Client: The target is the NTR domain of mouse secreted frizzled-related protein 5: CAQCEMEHSADGLMEQMCSSDFVVKMRIKEIKIDNGDRKLIGAQKKKKLLKAGPLKRKDTKKLVLHMKNGASCPCPQLDNLTGSFLVMGRKVEGQLLLTAVYRWDKKNKEMKFAVKFMFSYPC

The starting nanobody is: QVQLQESGGGLVQAGGSLRLSCAASGRSIKNFFMGWYRQAPGKEREFVATIDSDGDTLYADSVKGRFTISRDNAKNTVYLQMNSLKPEDTAVYYCAAVKLYDSDDDDYYVTATVYWGQGTQVTVSS

Modelled complex:
């Protein structure tokens, strides 16, 4: 499943951010399974909206991202919900669909550069 | 409040070398994310190299092994050493400084200030 296939280079991260409608650094409160899908429910606090896309400020208070058929998707970065995640998605017909999820690592220079680079790089 | 001025561009034959400088004024850049970008005629501006406040670097694949970015915070200056130049490196080279501003608020946007230099022309003849 593509949402959990990790890209570790700065170039790959930047392309993923550019192809996604929005990018948020957030904590994940819980994951629910519904009819084979996963719902990633964001915590209310400690969100940083890096790429707003179609999201309004009030949308960020109750972020729920959907993974179609996500119950069958191996996603080892989601086995432990401690810490923060870099979450990317697309808005389709009123739903927020997950396009990628990465565990945030403050020592990962590729990730730090990709975030800073997005502000200076036109997609 | 940061002004950037590039220098060191010019005409050089393929295989040659150039060193670009980006002098900053107005504020210290020691806590800024600094980068070099380039734009050839009729093309989009593209990433070349970046250096963070801790001195960690990243390069575009097309310049890796040939270009080196460095910073001298005491001189408030960033450099791009360009070796083994190719005609494909012909472009206007721009320096950029990026400062991110975080807030402690629960529901906020990350904001950034980006400063651009005016650019310096590099022309590599075959």
């Amino acid at each position: 499943c593509a949402q959990c296939e990790m890209e570790h280079s700065a170039d790959g991260l930047m392309e993923q951010m550019c192809s996604s409608d929005f990018v948020v650094k957030m904590r994940i409160k819980e994951i629910k399974i519904d009819n084979g899908d996963r719902k990633l429910i964001g915590a209310q606090k400690k969100k940083k909206l890096l790429k707003a896309g179609p999201l309004k400020r009030k949308d960020t208070k109750k972020l729920v991202l959907h993974m179609k058929n996500g119950a069958s998707c191996p996603c080892p970065q989601l086995d432990n919900l401690t810490g923060s995640f870099l979450v990317m998605g697309r808005k389709v017909e009123g739903q927020l669909l997950l396009t990628a999820v990465y565990r945030w690592d403050k020592k990962n220079k590729e990730m730090k550069f990709a975030v800073k680079f997005m502000f200076s790089y036109p997609c | 409040q940061v002004q950037l001025q590039e220098s060191g561009g010019g005409l050089v034959q393929a295989g040659g070398s150039l060193r670009l400088s980006c002098a900053a004024s107005g504020r210290s850049i020691k806590n800024f994310f600094m980068g070099w970008y380039r734009q050839a005629p009729g093309k989009e501006r593209e990433f070349v190299a970046t250096i963070d406040s801790d001195g960690d670097t990243l390069y575009a694949d097309s310049v890796k092994g040939r270009f080196t970015i460095s910073r001298d915070n005491a001189k408030n200056t960033v450099y791009l050493q360009m070796n083994s130049l190719k005609p494909e490196d012909t472009a206007v080279y721009y320096c950029a400084a990026v400062k991110l501003y975080d807030s402690d608020d629960d529901d906020y946007y990350v904001t950034a200030t980006v400063y651009w230099g005016q650019g310096t022309q590099v022309t590599v003849s075959s």

Consultant: Every structure and change in binding described here is a computed prediction, not a measurement.

Client: The first round makes binder edits D102K and Y109F in CDR3, numbering sequentially along each chain. The start has no reliable pose to show what they touch. Are they deleterious to binding?

Consultant: No, they are predicted to be neutral. There is still no dependable pose to interpret, and the start remains the incumbent, the best design so far.

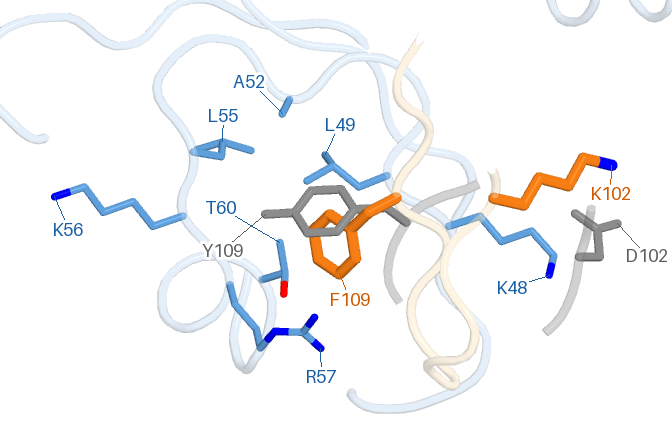
D102K and Y109F, old side chains gray and new ones orange, with target K48, L49 and R57 in blue. These views use one predicted model apiece and draw its polar contacts as dashes; the description keeps to bonds found in a majority of the models.

Client: Does L58G in CDR2 with D107G in CDR3, both lacking known contacts, lose or gain affinity?

Consultant: It loses predicted affinity and is dropped. Without a settled pose, no contacts explain why.

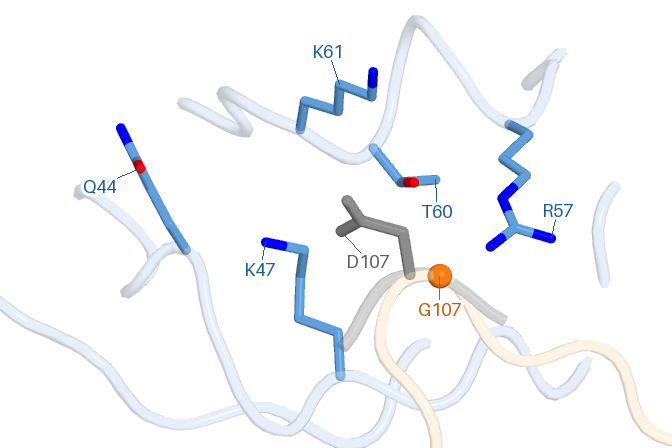
D107G with target Q44, K47, R57, T60 and K61.

Client: Do D107V and Y109W, also at positions without known contacts, make a better or a worse binder?

Consultant: A far better binder, by prediction, and the new incumbent. A confident pose appears, with V107 against target K47 and W109 against target L49, A52, K56, R57 and T60. Burying nonpolar surface, including the stems of lysine and arginine, probably helps, though the edits share the credit.

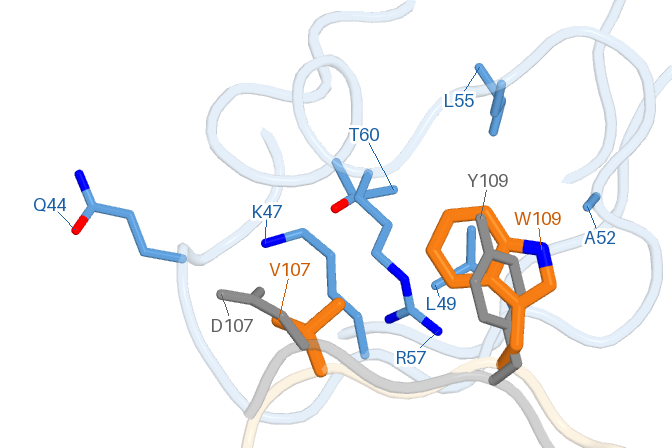
D107V and Y109W with target K47, L49, A52, R57 and T60.

Client: Binder D106 touches target K45 and pairs its backbone with K46 and K47. V107 meets target K47, and V114 grazes target F119. D106W, V107D and V114N would impair recognition. True?

Consultant: True, predicted recognition is severely impaired, and the pose becomes uncertain. Disturbing the loop beside the target's strand may be responsible, but no edit is isolated.

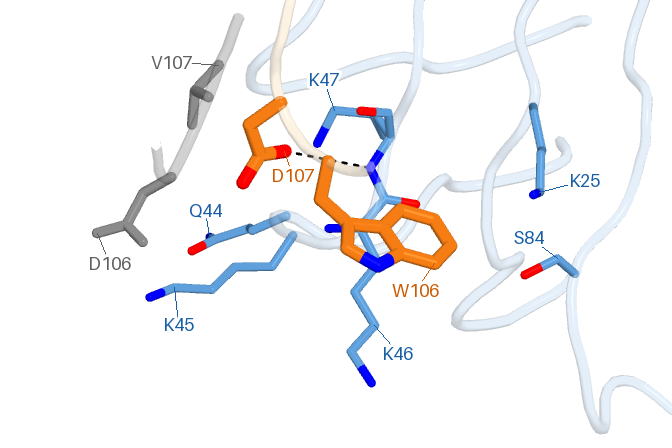
D106W and V107D, the old binder laid onto the new pose, with target K45, K46 and K47.

Client: In CDR2, D56 forms a salt bridge with target K112 and touches F113, while binder W109 covers the patch around target L49. Are D56F and W109S deleterious?

Consultant: Yes, strongly so in the prediction, with no credible pose left. Serine cannot fill an indole's space, a plausible cause, although removing the salt bridge could contribute.

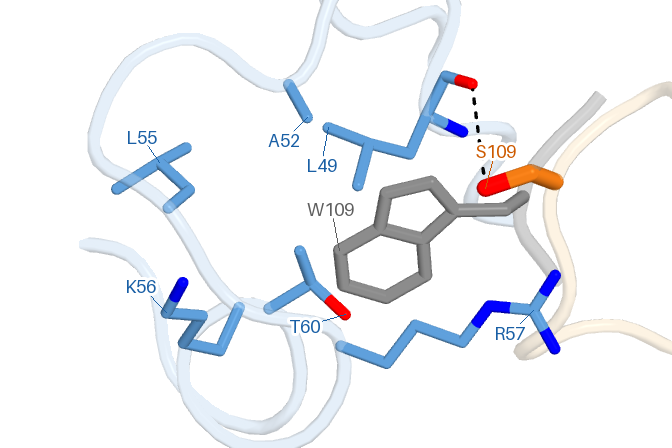
W109S with target L49, A52, K56, R57 and T60.

Client: F33 in CDR1 lies against target F113, K116 and F117, while V107 and W109 meet the target around K47 and L49. Does combining F33D, V107P and W109Y lose or gain affinity?

Consultant: It loses much of its predicted affinity and cannot be placed reliably. A charge beside aromatic rings, a proline constraining the loop and a smaller ring could each hurt.

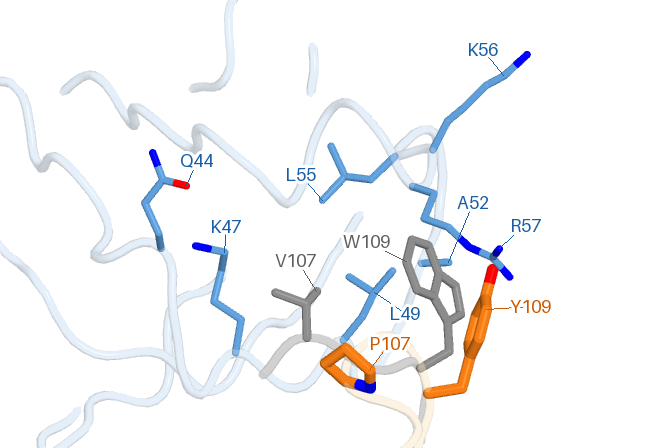
V107P and W109Y with target K47, L49, A52 and R57.

Client: F33 still has those contacts, and its neighbor M34 has no steady ones. Do F33N and M34L make a better or a worse binder?

Consultant: A better one, as modelled, and both are kept. N33 rests on target K116 and F117, and L34 brushes F117. Binder D52 gains a salt bridge to target K116, framework Y37 shifts from target Y121 to S120 and P122, and binder F47 and L58 leave F117. The pair may let this face settle differently against the helix.

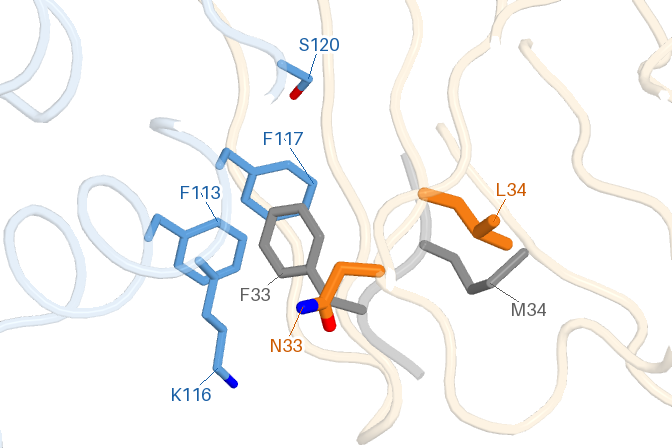
F33N and M34L with target F113, K116, F117 and S120.

Client: Binder D102 packs against target K48 and forms a salt bridge with it. D102E would impair recognition. True?

Consultant: Not true; predicted recognition improves slightly, giving a new incumbent. E102 keeps the bridge without the packing, while binder Y108 picks up target K48 and W109 picks up target L55. The longer acid may reach the lysine more comfortably.

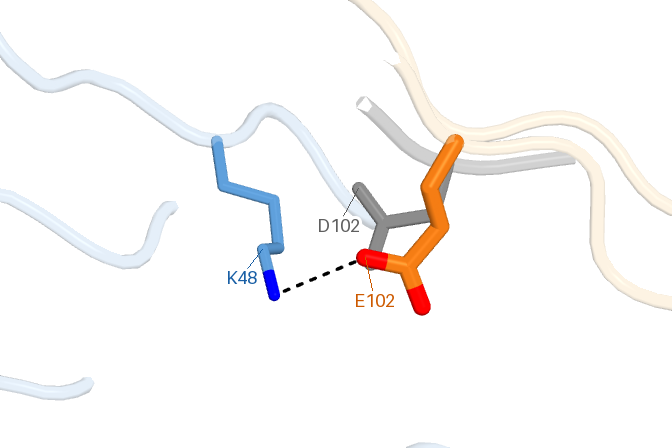
D102E with target K48.

Client: L100 in CDR3 sits against target K116 and F119. Is L100I deleterious?

Consultant: No, it is computed to be neutral, so the incumbent stays. Isoleucine touches the same residues, suggesting that either nonpolar shape serves.

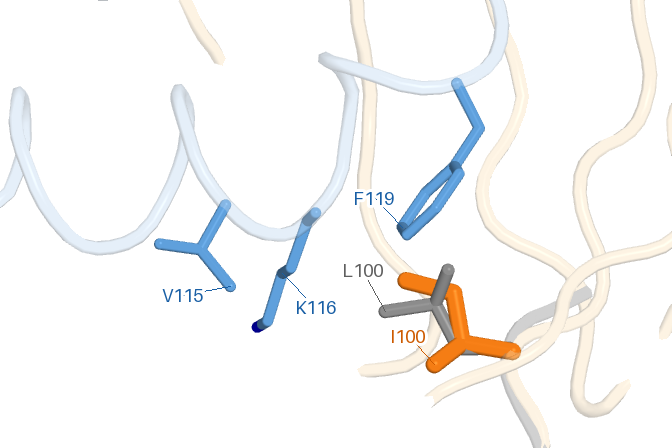
L100I with target V115, K116 and F119.

Client: Binder Y108 makes backbone hydrogen bonds with target K47 and L49 and leans on K48. Does Y108E lose or gain affinity?

Consultant: It loses a little predicted affinity. Glutamate preserves those contacts, which may be why the cost is small. Elsewhere, binder R45, L100 and W109 lose target P122, K116 and L55, respectively.

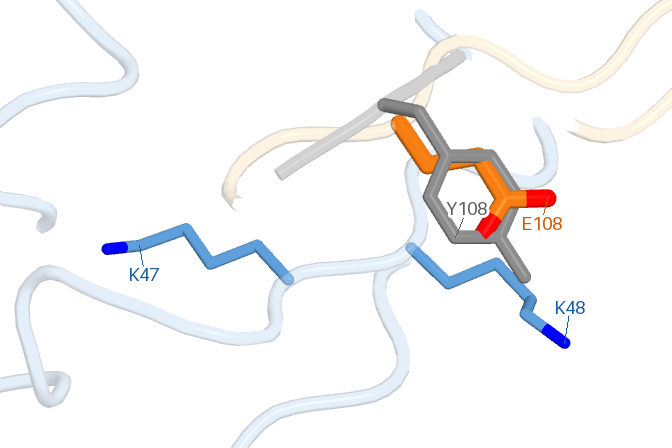
Y108E with target K47 and K48.

Client: Starting from those same helix and strand contacts, do L100I and Y108E together make a better or a worse binder?

Consultant: A worse binder is predicted. Both positions keep their partners, so local contacts do not explain it, though binder N33, Y37 and R45 lose packing with target K116, S120 and P122.

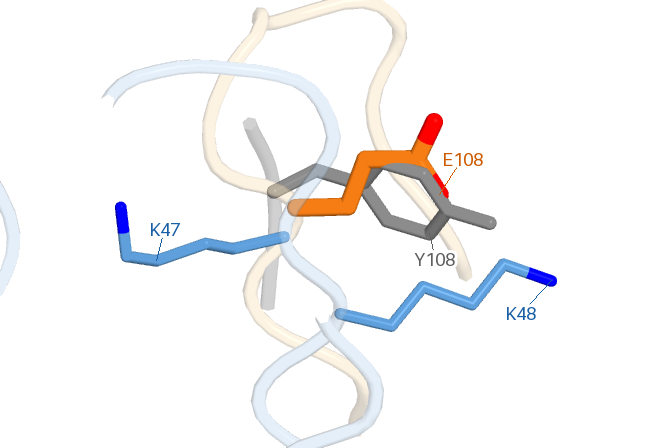
Y108E with target K47 and K48.

Client: Binder V107 now touches target K45 and K47. V110 nestles among target K48, L50 and F119, bonding to the backbone of L49. V107D with V110E would impair recognition. True?

Consultant: True, and the predicted loss is large. D107 forms salt bridges with target K47 and K61, but binder E110 merely grazes target R57, without the valine's packing or backbone bond. Charge pairing apparently cannot replace that close fit.

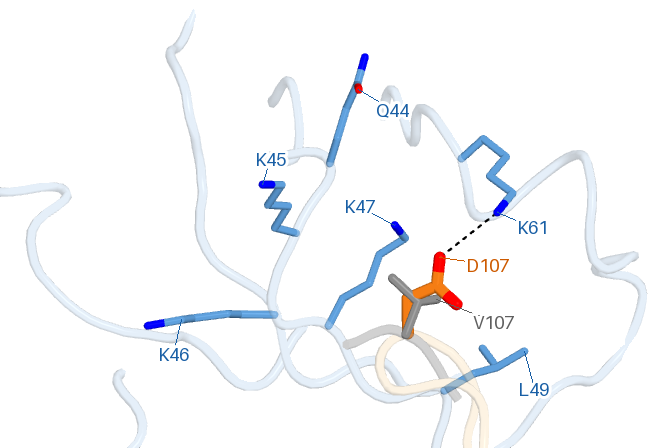
V107D with target K45, K47 and K61.

Client: With V110 in that niche and binder A112 against target F119, are V110Y and A112L deleterious?

Consultant: Yes, predicted binding falls sharply, and no trustworthy pose remains. Both side chains grow, so crowding near target F119 is a likely cause.

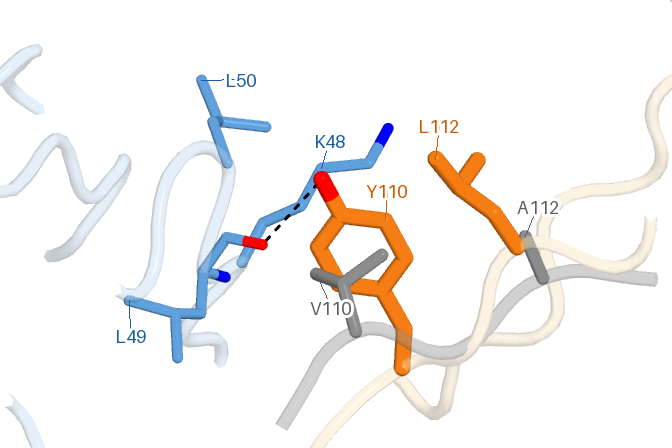
V110Y and A112L, the old binder laid onto the new pose, with target K48, L49 and L50.

Client: D105 in CDR3 has no steady contact, L100 meets target K116 and F119, and Y108 runs along target K47 to L49. Does combining L100I, D105G and Y108E lose or gain affinity?

Consultant: It gains predicted affinity, and all three enter the incumbent. The other two were worse without D105G, so glycine makes the difference here. It has no steady contact either, but may let the loop bend more easily. I100 and E108 keep their partners, while binder E102, V107 and V110 add packing with target K48, T60 and L49, respectively.

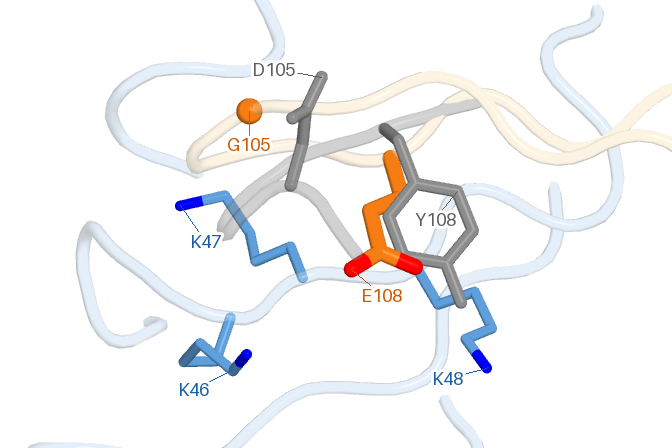
D105G and Y108E with target K46, K47 and K48.

Client: E108 pairs with that strand, and W109 covers target L49, A52, K56 and T60. Do E108Y and W109Y make a better or a worse binder?

Consultant: A worse one, by prediction. Y108 keeps the strand contacts. Y109 touches target L49 and hydrogen-bonds to T60 but misses A52 and K56. The smaller ring is the likelier cause, since tyrosine at 108 does no harm in earlier rounds.

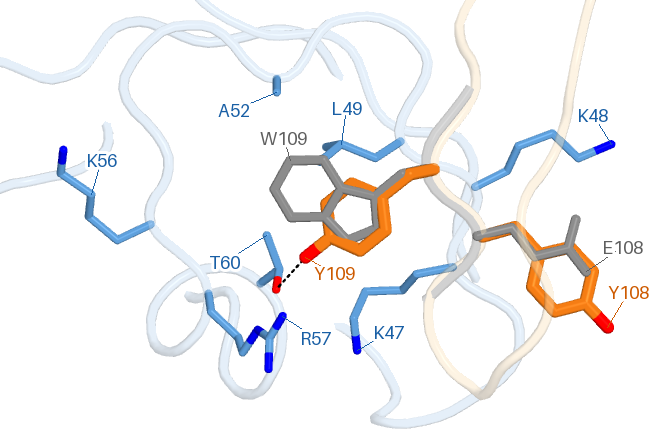
E108Y and W109Y with target K48, L49, A52, K56 and T60.

Client: Binder L34 brushes target F117, D106 lies along target K45 to K47, and V107 touches target K47 and T60. L34I, D106Q and V107I would impair recognition. True?

Consultant: Not true; predicted recognition stays steady, and the incumbent stands. I34 and Q106 retain the contacts, backbone bonds included, and I107 meets target L49 and T60. Preserving backbone pairing and nonpolar character seems sufficient.

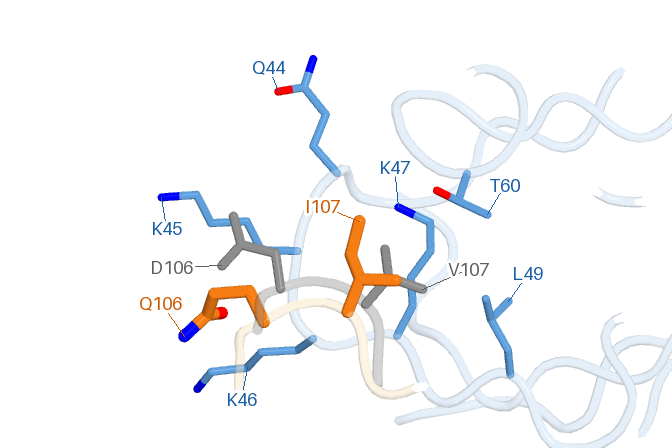
D106Q and V107I with target K45, K46, K47, L49 and T60.

Client: In CDR2, T57 has a backbone hydrogen bond to target K109, and L58 touches target K109 and F113. Are T57W and L58Y deleterious?

Consultant: No, they are modelled as neutral and are not kept. W57 skims target F113, while Y58 contacts target A10, E110 and F113, hydrogen-bonding to that glutamate. The new contacts may simply offset those lost.

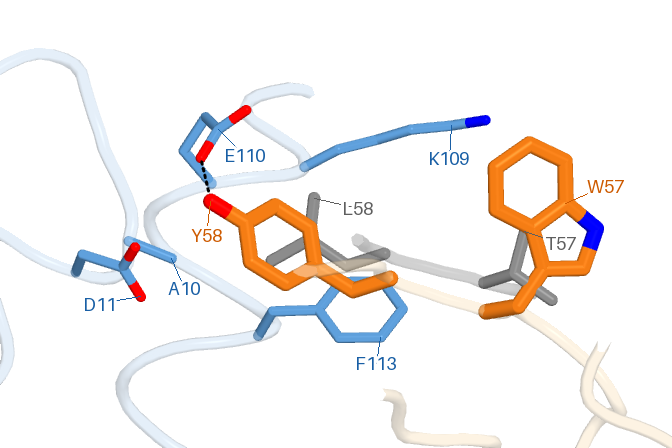
T57W and L58Y with target A10, K109, E110 and F113.

Client: Binder V107 rests on target K47 and T60, and A112 on target F119. Does V107L with A112L lose or gain affinity?

Consultant: It loses predicted affinity heavily, along with any reliable pose. A112L appears in two such collapses, suggesting little room there, although it is never tried alone.

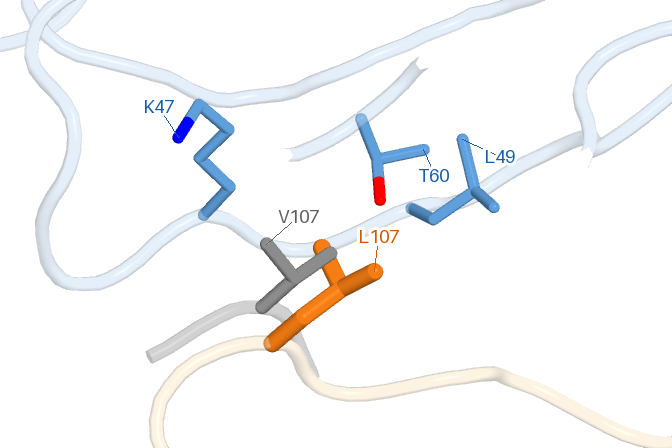
V107L with target K47, L49 and T60.

Client: Which design is best overall?

Consultant: The incumbent carrying F33N, M34L, L100I, D102E, D105G, D107V, Y108E and Y109W, predicted to bind far better than the start: QVQLQESGGGLVQAGGSLRLSCAASGRSIKNFNLGWYRQAPGKEREFVATIDSDGDTLYADSVKGRFTISRDNAKNTVYLQMNSLKPEDTAVYYCAAVKIYESDGDVEWVTATVYWGQGTQVTVSS

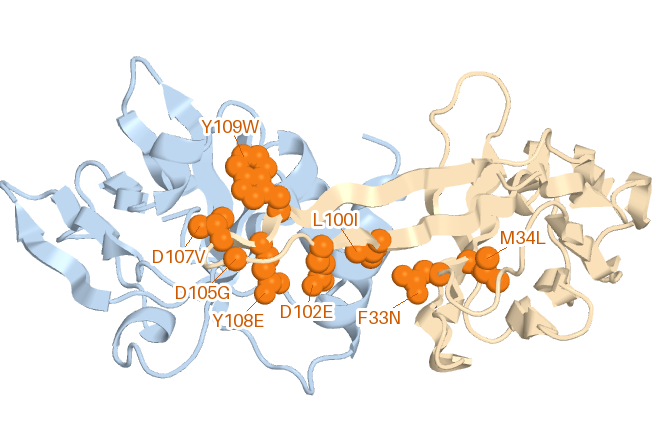
The final complex, target pale blue and binder pale orange, with side chains that differ from the start as orange spheres.

Client: What does this target want from a binder?

Consultant: The predictions favor a CDR3 whose backbone at 106, 108 and 110 pairs with target K46, K47 and L49. Around that pairing, they favor valine or isoleucine at binder 107, tryptophan at 109 over target L49, A52, K56 and T60, and compact V110 and A112 beside target F119. Leucine or isoleucine suits binder 100, glutamate at 102 pairs with target K48, and glycine suits 105.

Against the target helix bearing F113, K116 and F117, they favor binder N33 together with L34, supported by the D52 salt bridge and by framework Y37 near target S120. Binder 57 and 58 tolerate larger rings.

They disfavor designs that shrink W109, enlarge 110 and 112, or put acids at 107 and 110. Although this surface is rich in lysine, close nonpolar packing and backbone pairing appear to matter more than added negative charge.